# An Antibody Fv Against the UPF0235 Protein GX748_01945

The target is UPF0235 protein GX748_01945, and the binder is an antibody Fv made of a heavy and a light variable domain. Residues are numbered sequentially along each chain.

Target: MPWLTPTSDGCTVTVKATPRANRSEITGADPDWLRVRLQAPPVDGKANTELAALFASIFSIPKRAVELLSGDTARLKRIKLHGVPAETAAAVVARLTHDA

Starting design: VH: DVQLQESGPSLVKPSQTLSLTCSVTGDPDSAWPLSWIRKFPGNRLEYMGYVKSSGKTYYNPSLKSRISITRDTSKNQYYLDLNSVTTEDTATYYCANLMLDYWGQGTLVTVSA VL: DIVLTQSPATLSVTPGNSVSLSCRASQSVSSVLHWYQQKSHESPRLLIKAASERVSGIPSRFSGSGSGTDFTLSINSVETEDFGMYFCQQARGLYMTFGGGTKLEIK

Structure prediction before any mutation:
């Protein structure tokens, strides 16, 4: 899964964020990124703060454990999930994005 | 922090529908997806299913013909319906978040004539 | 379905002694295996996630190990508040499953 990379203390995920949506959610998984919608506009770091809150909630980790690695002003972002093993992240995303 | 609480009747007759509500307070977005789990007499736990933010559901295959999990987003409430119950559905029912680290208190439902 | 088999079903221990609880999976769950404690009249409490990651606030006498199909929860120097049920749970599959539990009771 190119969107998911193991690290020594967690994993890195690549997301493609769409701002100004009706709700914040992970809507799908493409090979190279997770599709994420955010309510916040893409100004003053609000989208990045909301992205961190969304992932912290999904994986039950503190907001500070979600670290933006790149893409501060870009739709394509890389984030680090401290304390979330890659296999755990893969399983959670599979449940969130599984459509019958 | 999120808080979860189950509510509903404690006694249901065989062949009826068991209907429970999970109310979410604190941080309602932390409960997504919402899961239902039950504990039988004798301490066996069974994962029943979950509902996603889209409203789509995934059910334990053993329950698939009888179970429905729904939500009302305006009330931050989630519902479990289990049709055609028998005495073997007597259990304590819990709601929990996706990671199963936040659980409600549980509600005992007895199925008895 | 991924079947988790816990052993022993019941473990009698004198407070102060150490114990190990076993969980075996019918197929590999990698490290996506969690441990719960449930005391009488309480909801399950997550102790260990991802086989070995102690949850914040859980005493250091609890530790987890293993990967693949064989997992162990260890309790060093059991205290009286530790008595109750212990469950393993896999989250590798789309449908999560629980082990049958180990009852930890006073000897």

In the starting model, the Fv sat on the target's helical residues 87–96, the nearby Ser57–Ser60 stretch and the tail at His98 and Asp99. Heavy Tyr50 and Lys52 bonded to the target's backbone at Arg95, Leu96 and His98, while heavy Leu98 packed on Leu96. Heavy Asn97 and Asp101 hydrogen-bonded to Ser60. On the light side, Ala91 and Gly93 offered backbone hydrogen bonds to Arg95, Leu94 and Met96 packed around that same arginine, and Ala50 rested on Pro85.

Nothing here was measured: the structures are predictions, and a model's score for the interface, not a laboratory assay, decided whether each design counted as better or worse. Each round mutated the baseline, meaning the best design so far, and a variant replaced it only by scoring better.

**Round 1.** The mutations were heavy Y50L and light A91R. Heavy Tyr50 hydrogen-bonded to the backbone of target Arg95 and packed on its side chain; light Ala91 made a backbone hydrogen bond to the same residue. The modelled interface deteriorated severely, and the baseline stayed as it was. Neither new residue could be placed reliably. A likely contributor was the large, positively charged arginine brought close to a target arginine.

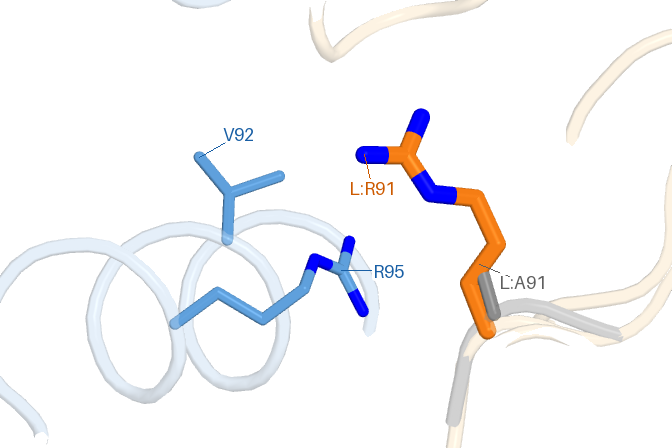
Light A91R near target Val92 and Arg95, laid onto the earlier pose, with the old side chain gray, the new one orange and the target blue. In every panel, a dashed line is a polar contact in that particular model; only those that persist from model to model count as bonds in the text.

**Round 2.** Heavy L98E was paired with light K49Y. Heavy Leu98 packed on target Leu96, whereas light Lys49, a framework residue, only grazed Ser60, Ile61 and Gly83. Again the modelled interface deteriorated by a wide margin, so the baseline was kept. No trustworthy contacts emerged for either mutation. Glutamate's charge probably suited the greasy surface of Leu96 poorly.

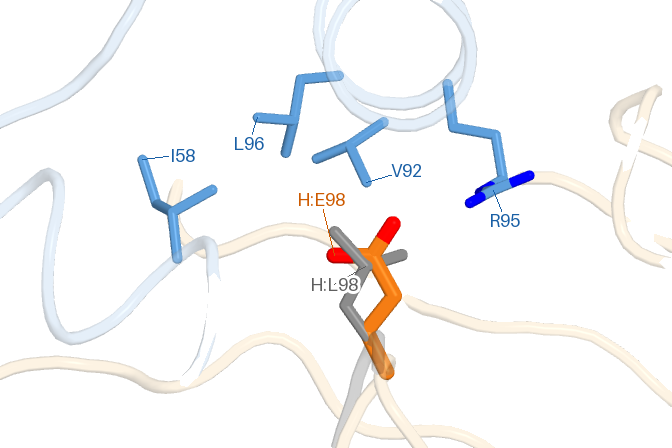
Heavy L98E laid onto the earlier pose, with target Ile58, Val92, Arg95 and Leu96.

**Round 3.** This round combined heavy S53P/L98F. Heavy Ser53 hydrogen-bonded to target Glu25, and heavy Leu98 still packed on Leu96. The modelled interface improved clearly, and the double mutant became the baseline. Phe98 now covered Val92, Arg95 and Leu96, heavy Trp32 packed on Ser57, and heavy Met99 reached Val92. Pro53 merely brushed Arg23, and heavy Lys56 lost its salt bridge with Asp99. The larger aromatic ring at 98 plausibly outweighed these losses, though the two mutations were not separated.

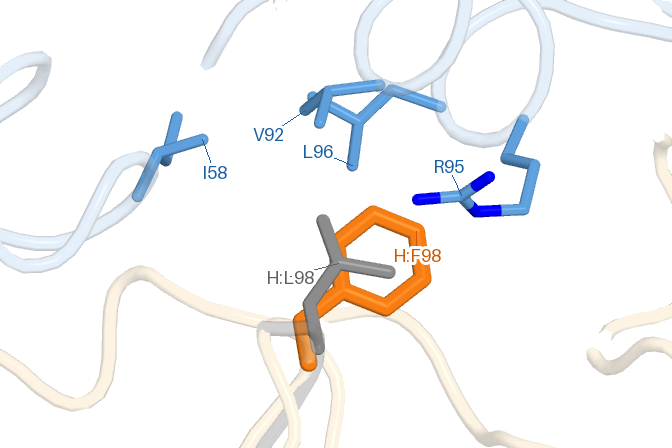
Heavy L98F with target Ile58, Val92, Arg95 and Leu96.

**Round 4.** Heavy N97E and light S31G came next. By now heavy Asn97 had only slight contact with target Ser60, while light Ser31 hydrogen-bonded to Glu87 through both its backbone and its side chain. The outcome was a severe deterioration of the modelled interface, and the baseline did not change. Neither position had a dependable placement afterwards. Glycine has no side chain with which to replace serine's hydrogen bond, which may be part of the explanation.

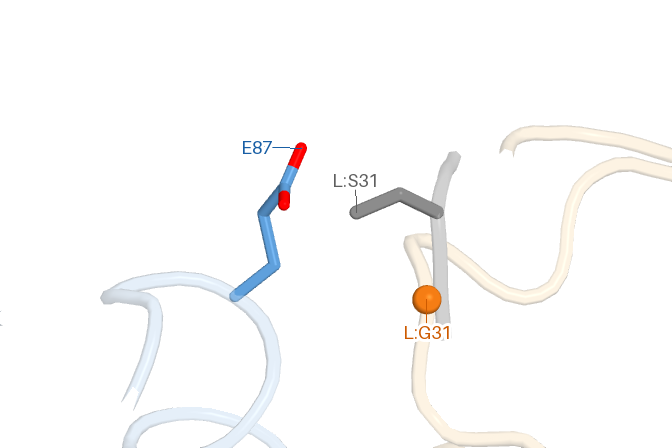
Light S31G beside target Glu87.

**Round 5.** Heavy F98L, which restored the starting residue, was joined by light S30R. Heavy Phe98 packed on target Val92, Arg95 and Leu96; light Ser30 lay at the edge of Glu87. The modelled interface deteriorated, though less drastically than in the previous round, and the baseline held. Leu98 kept only Leu96, and heavy Met99 let go of Val92. Arg30 did pack on Glu87, and heavy Tyr50 again packed on Arg95. Leucine's smaller surface probably mattered at 98, but the light mutation cannot be excluded.

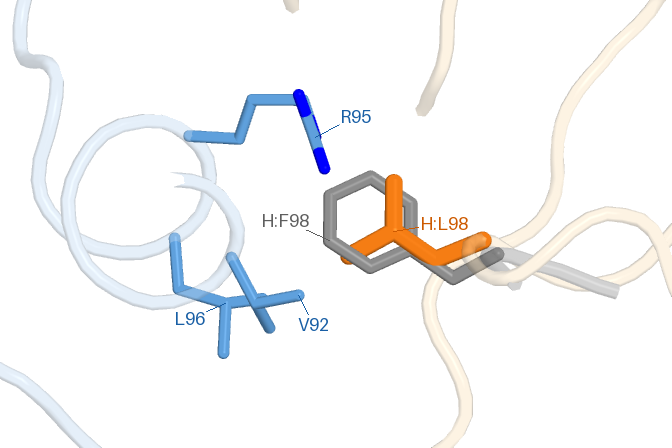
Heavy F98L with target Val92, Arg95 and Leu96.

**Round 6.** Both mutations were in the light chain: S31E/L94Y. Ser31 was hydrogen-bonded to target Glu87, and Leu94 packed on Ala94, Arg95 and His98. The modelled interface deteriorated heavily, leaving the baseline in place. Glu31 made no lasting contact, Tyr94 no longer packed on Arg95, and light Gly93 lost its backbone hydrogen bond there. Placing a second acid near Glu87 probably caused repulsion.

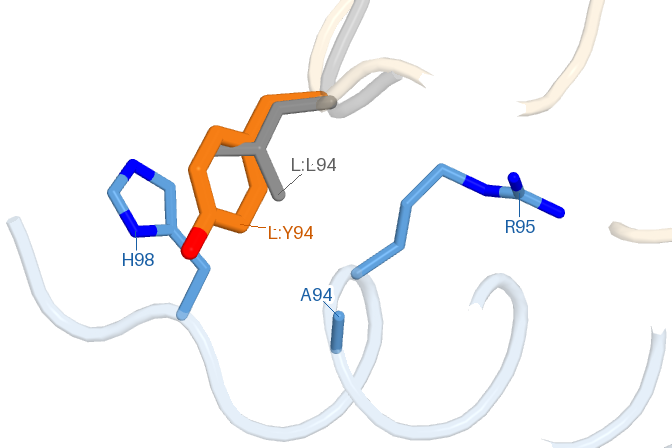
Light L94Y with target Ala94, Arg95 and His98.

**Round 7.** Heavy D27N was combined with light S30L/S31G/V32Y. Heavy Asp27 and light Ser30 had only marginal contact, with target Ser57 and Glu87 respectively. Light Ser31 hydrogen-bonded to Glu87, and light Val32 packed on it. Once more the modelled interface deteriorated greatly, and the baseline was retained. None of the four new residues was placed with confidence, so the contacts cannot apportion the damage.

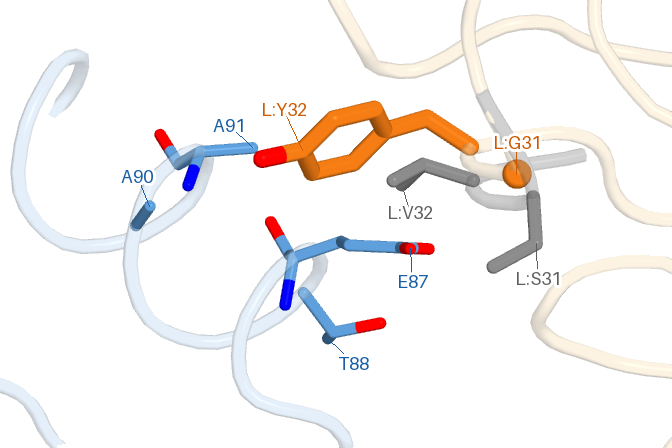
Light S31G/V32Y laid onto the earlier pose, with target Glu87, Thr88, Ala90 and Ala91.

**Round 8.** The mutations here were heavy P53F and light A91F. Heavy Pro53 skimmed target Arg23; light Ala91 held its backbone hydrogen bond to Arg95. Despite new packing, the modelled interface deteriorated strongly, and the baseline remained. Phe53 packed on Arg23, while Phe91 kept the backbone bond and spread over Thr88, Ala91, Val92 and Arg95. In exchange, heavy Trp32 lost its hydrogen bond to and packing on Ser57, and light Gly93 lost its bond to Arg95. The added bulk may have displaced these neighbors.

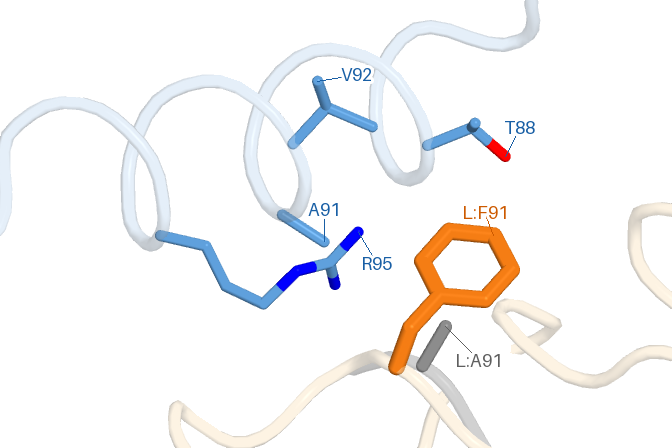
Light A91F with target Thr88, Ala91, Val92 and Arg95.

**Round 9.** Four mutations were made together: heavy S30K/A31N and light S31T/M96L. Heavy Ser30 had no steady contact, and heavy Ala31 only touched the margins of target Leu54, Ser57 and Ile58. Light Ser31 hydrogen-bonded to Glu87, and light Met96 packed on Arg95. The modelled interface improved plainly, and all four mutations entered the baseline. Leu96 still packed on Arg95, and light Ala50 regained Pro85. Yet Thr31 made only light contact with Glu87, and light Ala91 and Gly93 both lost backbone bonds to Arg95. The contacts do not explain the gain.

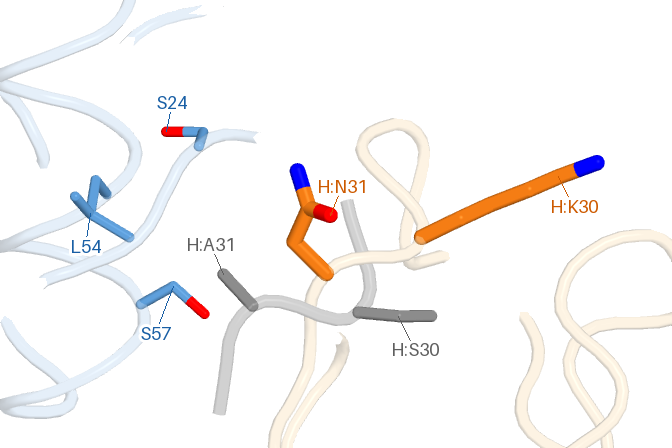
Heavy S30K/A31N with target Ser24, Leu54 and Ser57.

**Round 10.** Heavy P53S/Y58V accompanied light A91R/R92P. Heavy Pro53 scarcely met target Arg23, while heavy Tyr58 packed on His98. Light Ala91 and Arg92 each had a faint contact with the target's own Ala91. The modelled interface deteriorated profoundly, so the baseline stood. All four replacements lacked a reliable position. Swapping Tyr58 for the smaller valine may have cost packing on His98, but the effects cannot be divided.

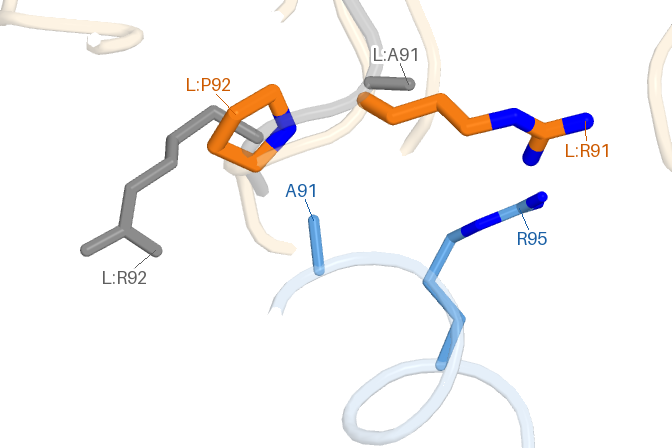
Light A91R/R92P laid onto the earlier pose, with target Ala91 and Arg95.

**Round 11.** Heavy S54P/T57I was tested with light L94M/L96I. Heavy Ser54 lay near target Arg23 and Glu25, and heavy Thr57 near Asp99, both weakly. Light Leu94 packed on Ala94, Arg95 and His98, and light Leu96 on Arg95. A large deterioration of the modelled interface followed, and the baseline was unchanged. Met94 and Ile96 kept their predecessors' contacts, and Pro54 gained packing. However, heavy Lys52 lost its bond to the backbone of Leu96, heavy Tyr58 left His98, and light Ala50 left Pro85. Which mutation caused these losses is unclear.

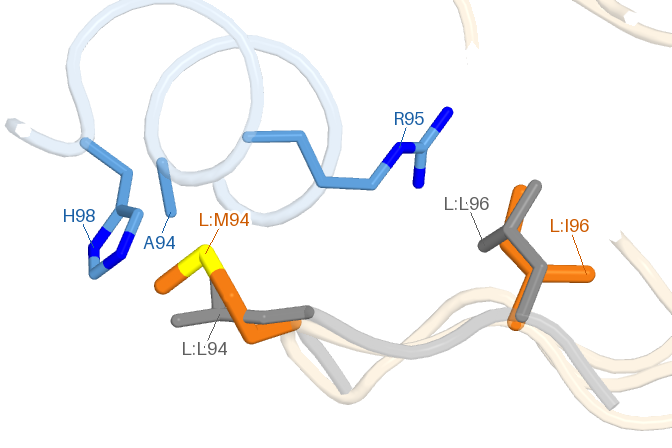
Light L94M/L96I with target Ala94, Arg95 and His98.

**Round 12.** Heavy F98R came with light A50G/L94M/L96T. Heavy Phe98 packed on target Val92, Arg95 and Leu96; light Ala50 packed on Pro85, Leu94 on Ala94, Arg95 and His98, and Leu96 on Arg95. The modelled interface deteriorated drastically, and the baseline carried on. No new contact could be assigned with confidence. Putting a positive charge at heavy 98, beside Arg95, was probably unfavorable.

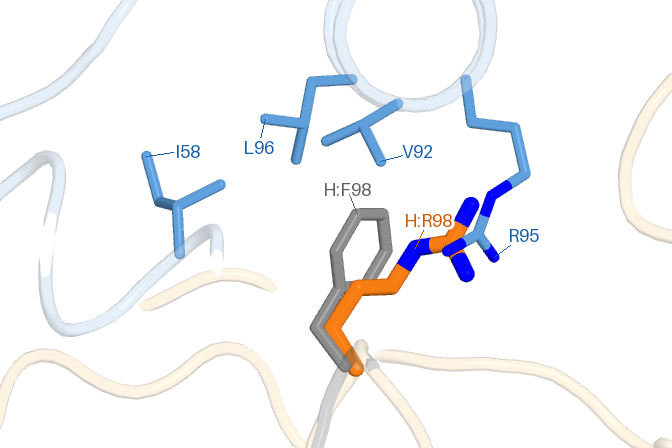
Heavy F98R laid onto the earlier pose, with target Ile58, Val92, Arg95 and Leu96.

**Round 13.** Heavy Y50S and light L96M were introduced. Heavy Tyr50 hydrogen-bonded to the backbone of target Arg95, and light Leu96 packed on that residue's side chain. The binder's pose shifted and the modelled interface deteriorated markedly, so the baseline was preserved. Ser50 made no steady contact, Met96 had little, heavy Phe98 lost Arg95, and light Ala50 lost Pro85. Serine is much smaller than tyrosine and probably could not replace its contact.

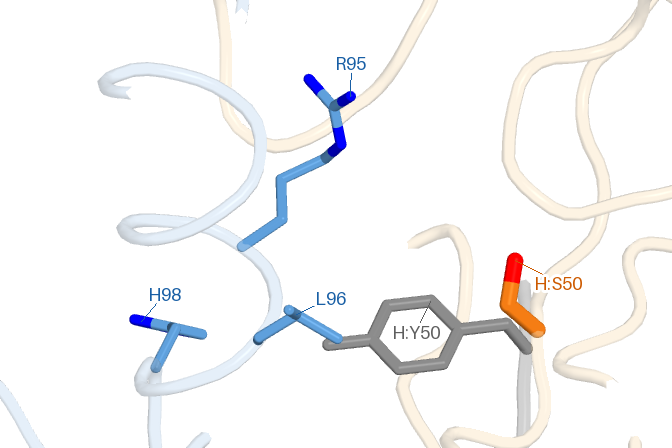
Heavy Y50S with target Arg95, Leu96 and His98.

**Round 14.** Heavy N97Y and light A50G formed the next pair. Heavy Asn97 lightly touched target Ser60, and light Ala50 packed on Pro85. The modelled interface deteriorated very substantially, and the baseline persisted. Tyr97 found no stable partner, and Gly50 had only slight contact with Pro85 and Thr88, although light Glu53 now packed on Gly83. Loss of alanine's small nonpolar side chain may have weakened the Pro85 contact.

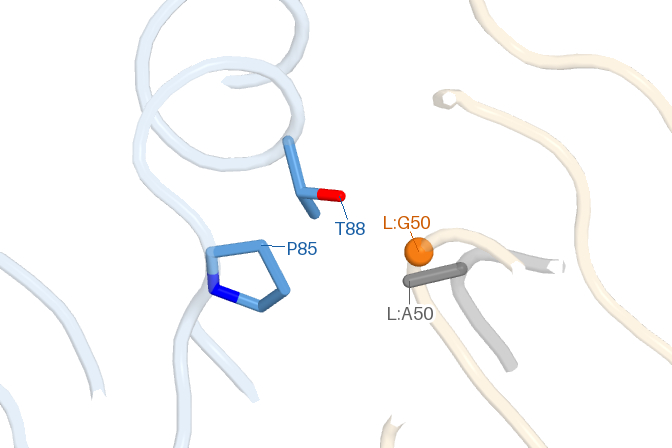
Light A50G with target Pro85 and Thr88.

**Round 15.** Heavy P53E/T57Y/D101Q was joined by light A91F. Heavy Pro53 and Thr57 were peripheral, near target Arg23 and Asp99, while heavy Asp101 hydrogen-bonded to Ser60. Light Ala91 just touched the target's Ala91. The modelled interface deteriorated, plainly but not extremely, and the baseline was kept. Glu53 and Tyr57 stayed marginal, Gln101 packed on Ser60, and heavy Asn97 gained a hydrogen bond there. Phe91 packed on Arg95 and bonded to it through its backbone, but heavy Tyr58 lost His98. These contacts do not settle the cause.

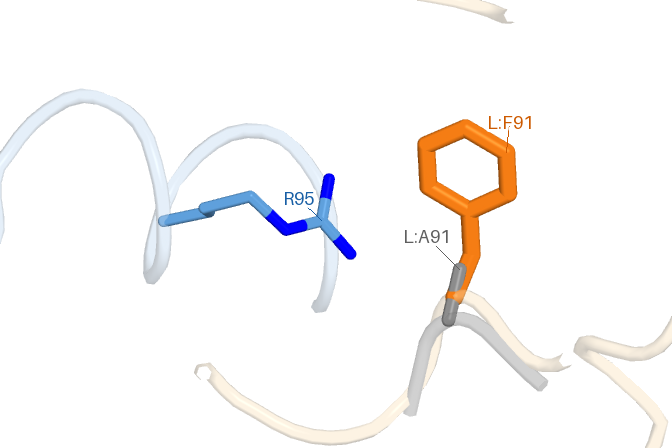
Light A91F with target Arg95.

**Round 16.** Light E53Q/Y95L followed. Light Glu53 packed on target Pro85, whereas Tyr95 had no steady target contact. The modelled interface improved clearly, and the pair joined the baseline. Gln53 hydrogen-bonded to the backbone of Gly83; Leu95 remained without a steady contact. Glutamine's neutral, polar side chain may suit this spot, though Y95L could also have contributed.

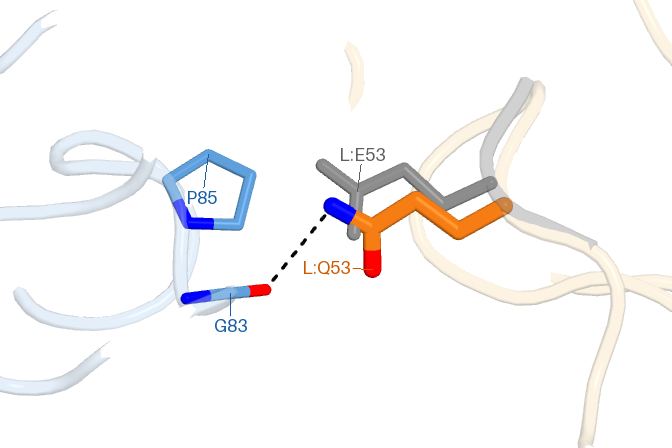
Light E53Q with target Gly83 and Pro85.

**Round 17.** The mutations were heavy Y58S/F98E. Heavy Tyr58 packed on target His98, and heavy Phe98 on Val92, Arg95 and Leu96. The modelled interface deteriorated, and the baseline was not replaced. Ser58 had no steady contact. Glu98 formed a salt bridge with Arg95 and kept Val92, but lost Leu96; heavy Met99 lost Val92, and heavy Lys52 lost its salt bridge with Asp99. The new charge pair apparently did not make up for the lost nonpolar packing.

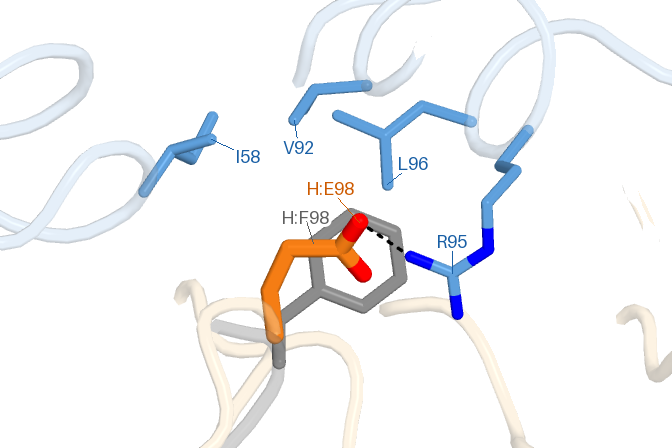
Heavy F98E with target Ile58, Val92, Arg95 and Leu96.

The best design overall was therefore the one from round 16, whose modelled interface was far better than that of the start.

Final design: VH: DVQLQESGPSLVKPSQTLSLTCSVTGDPDKNWPLSWIRKFPGNRLEYMGYVKPSGKTYYNPSLKSRISITRDTSKNQYYLDLNSVTTEDTATYYCANFMLDYWGQGTLVTVSA VL: DIVLTQSPATLSVTPGNSVSLSCRASQSVSTVLHWYQQKSHESPRLLIKAASQRVSGIPSRFSGSGSGTDFTLSINSVETEDFGMYFCQQARGLLLTFGGGTKLEIK

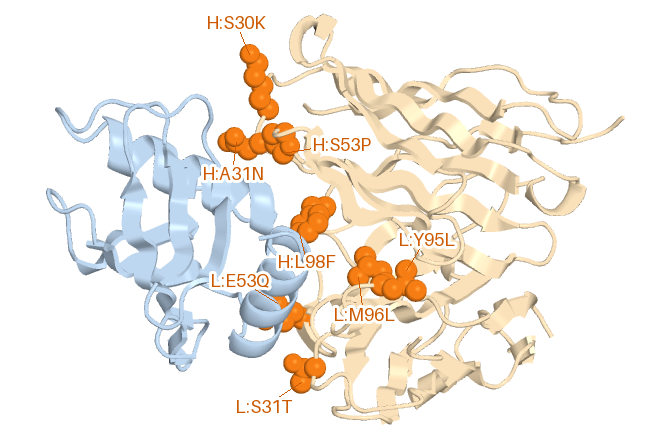
The whole final complex, with the target pale blue, the binder pale orange and the side chains that differ from the start shown as orange spheres.

**What this target wants from a binder.** The predictions favor a large aromatic side chain at heavy 98, over target Val92, Arg95 and Leu96. Phenylalanine outdid leucine, glutamate and arginine there, although each comparison included other mutations. They also favor keeping tyrosine at heavy 50, for the backbone of Arg95, and at heavy 58, for His98; smaller replacements accompanied losses at both. In the final model, heavy Trp32 engaged Ser57, Lys52 paired with Asp99, and Asp101 bonded to Ser60.

On the light chain, a small hydroxyl residue at 31 appears to suit Glu87, while glycine and glutamate there appeared only in failing combinations. Alanine at 50 fits beside Pro85, and glutamine at 53 can reach the backbone of Gly83. Leucine is the favored choice at 94 and 96, around Arg95. At light 91, alanine is the safer choice, since arginine and phenylalanine never accompanied an improvement. Above all, the predictions advise against extra positive charge near Arg95, extra acid near Glu87, and judging a mutation by its new contacts alone. Because mutations were always made in groups, these remain leanings, not proofs.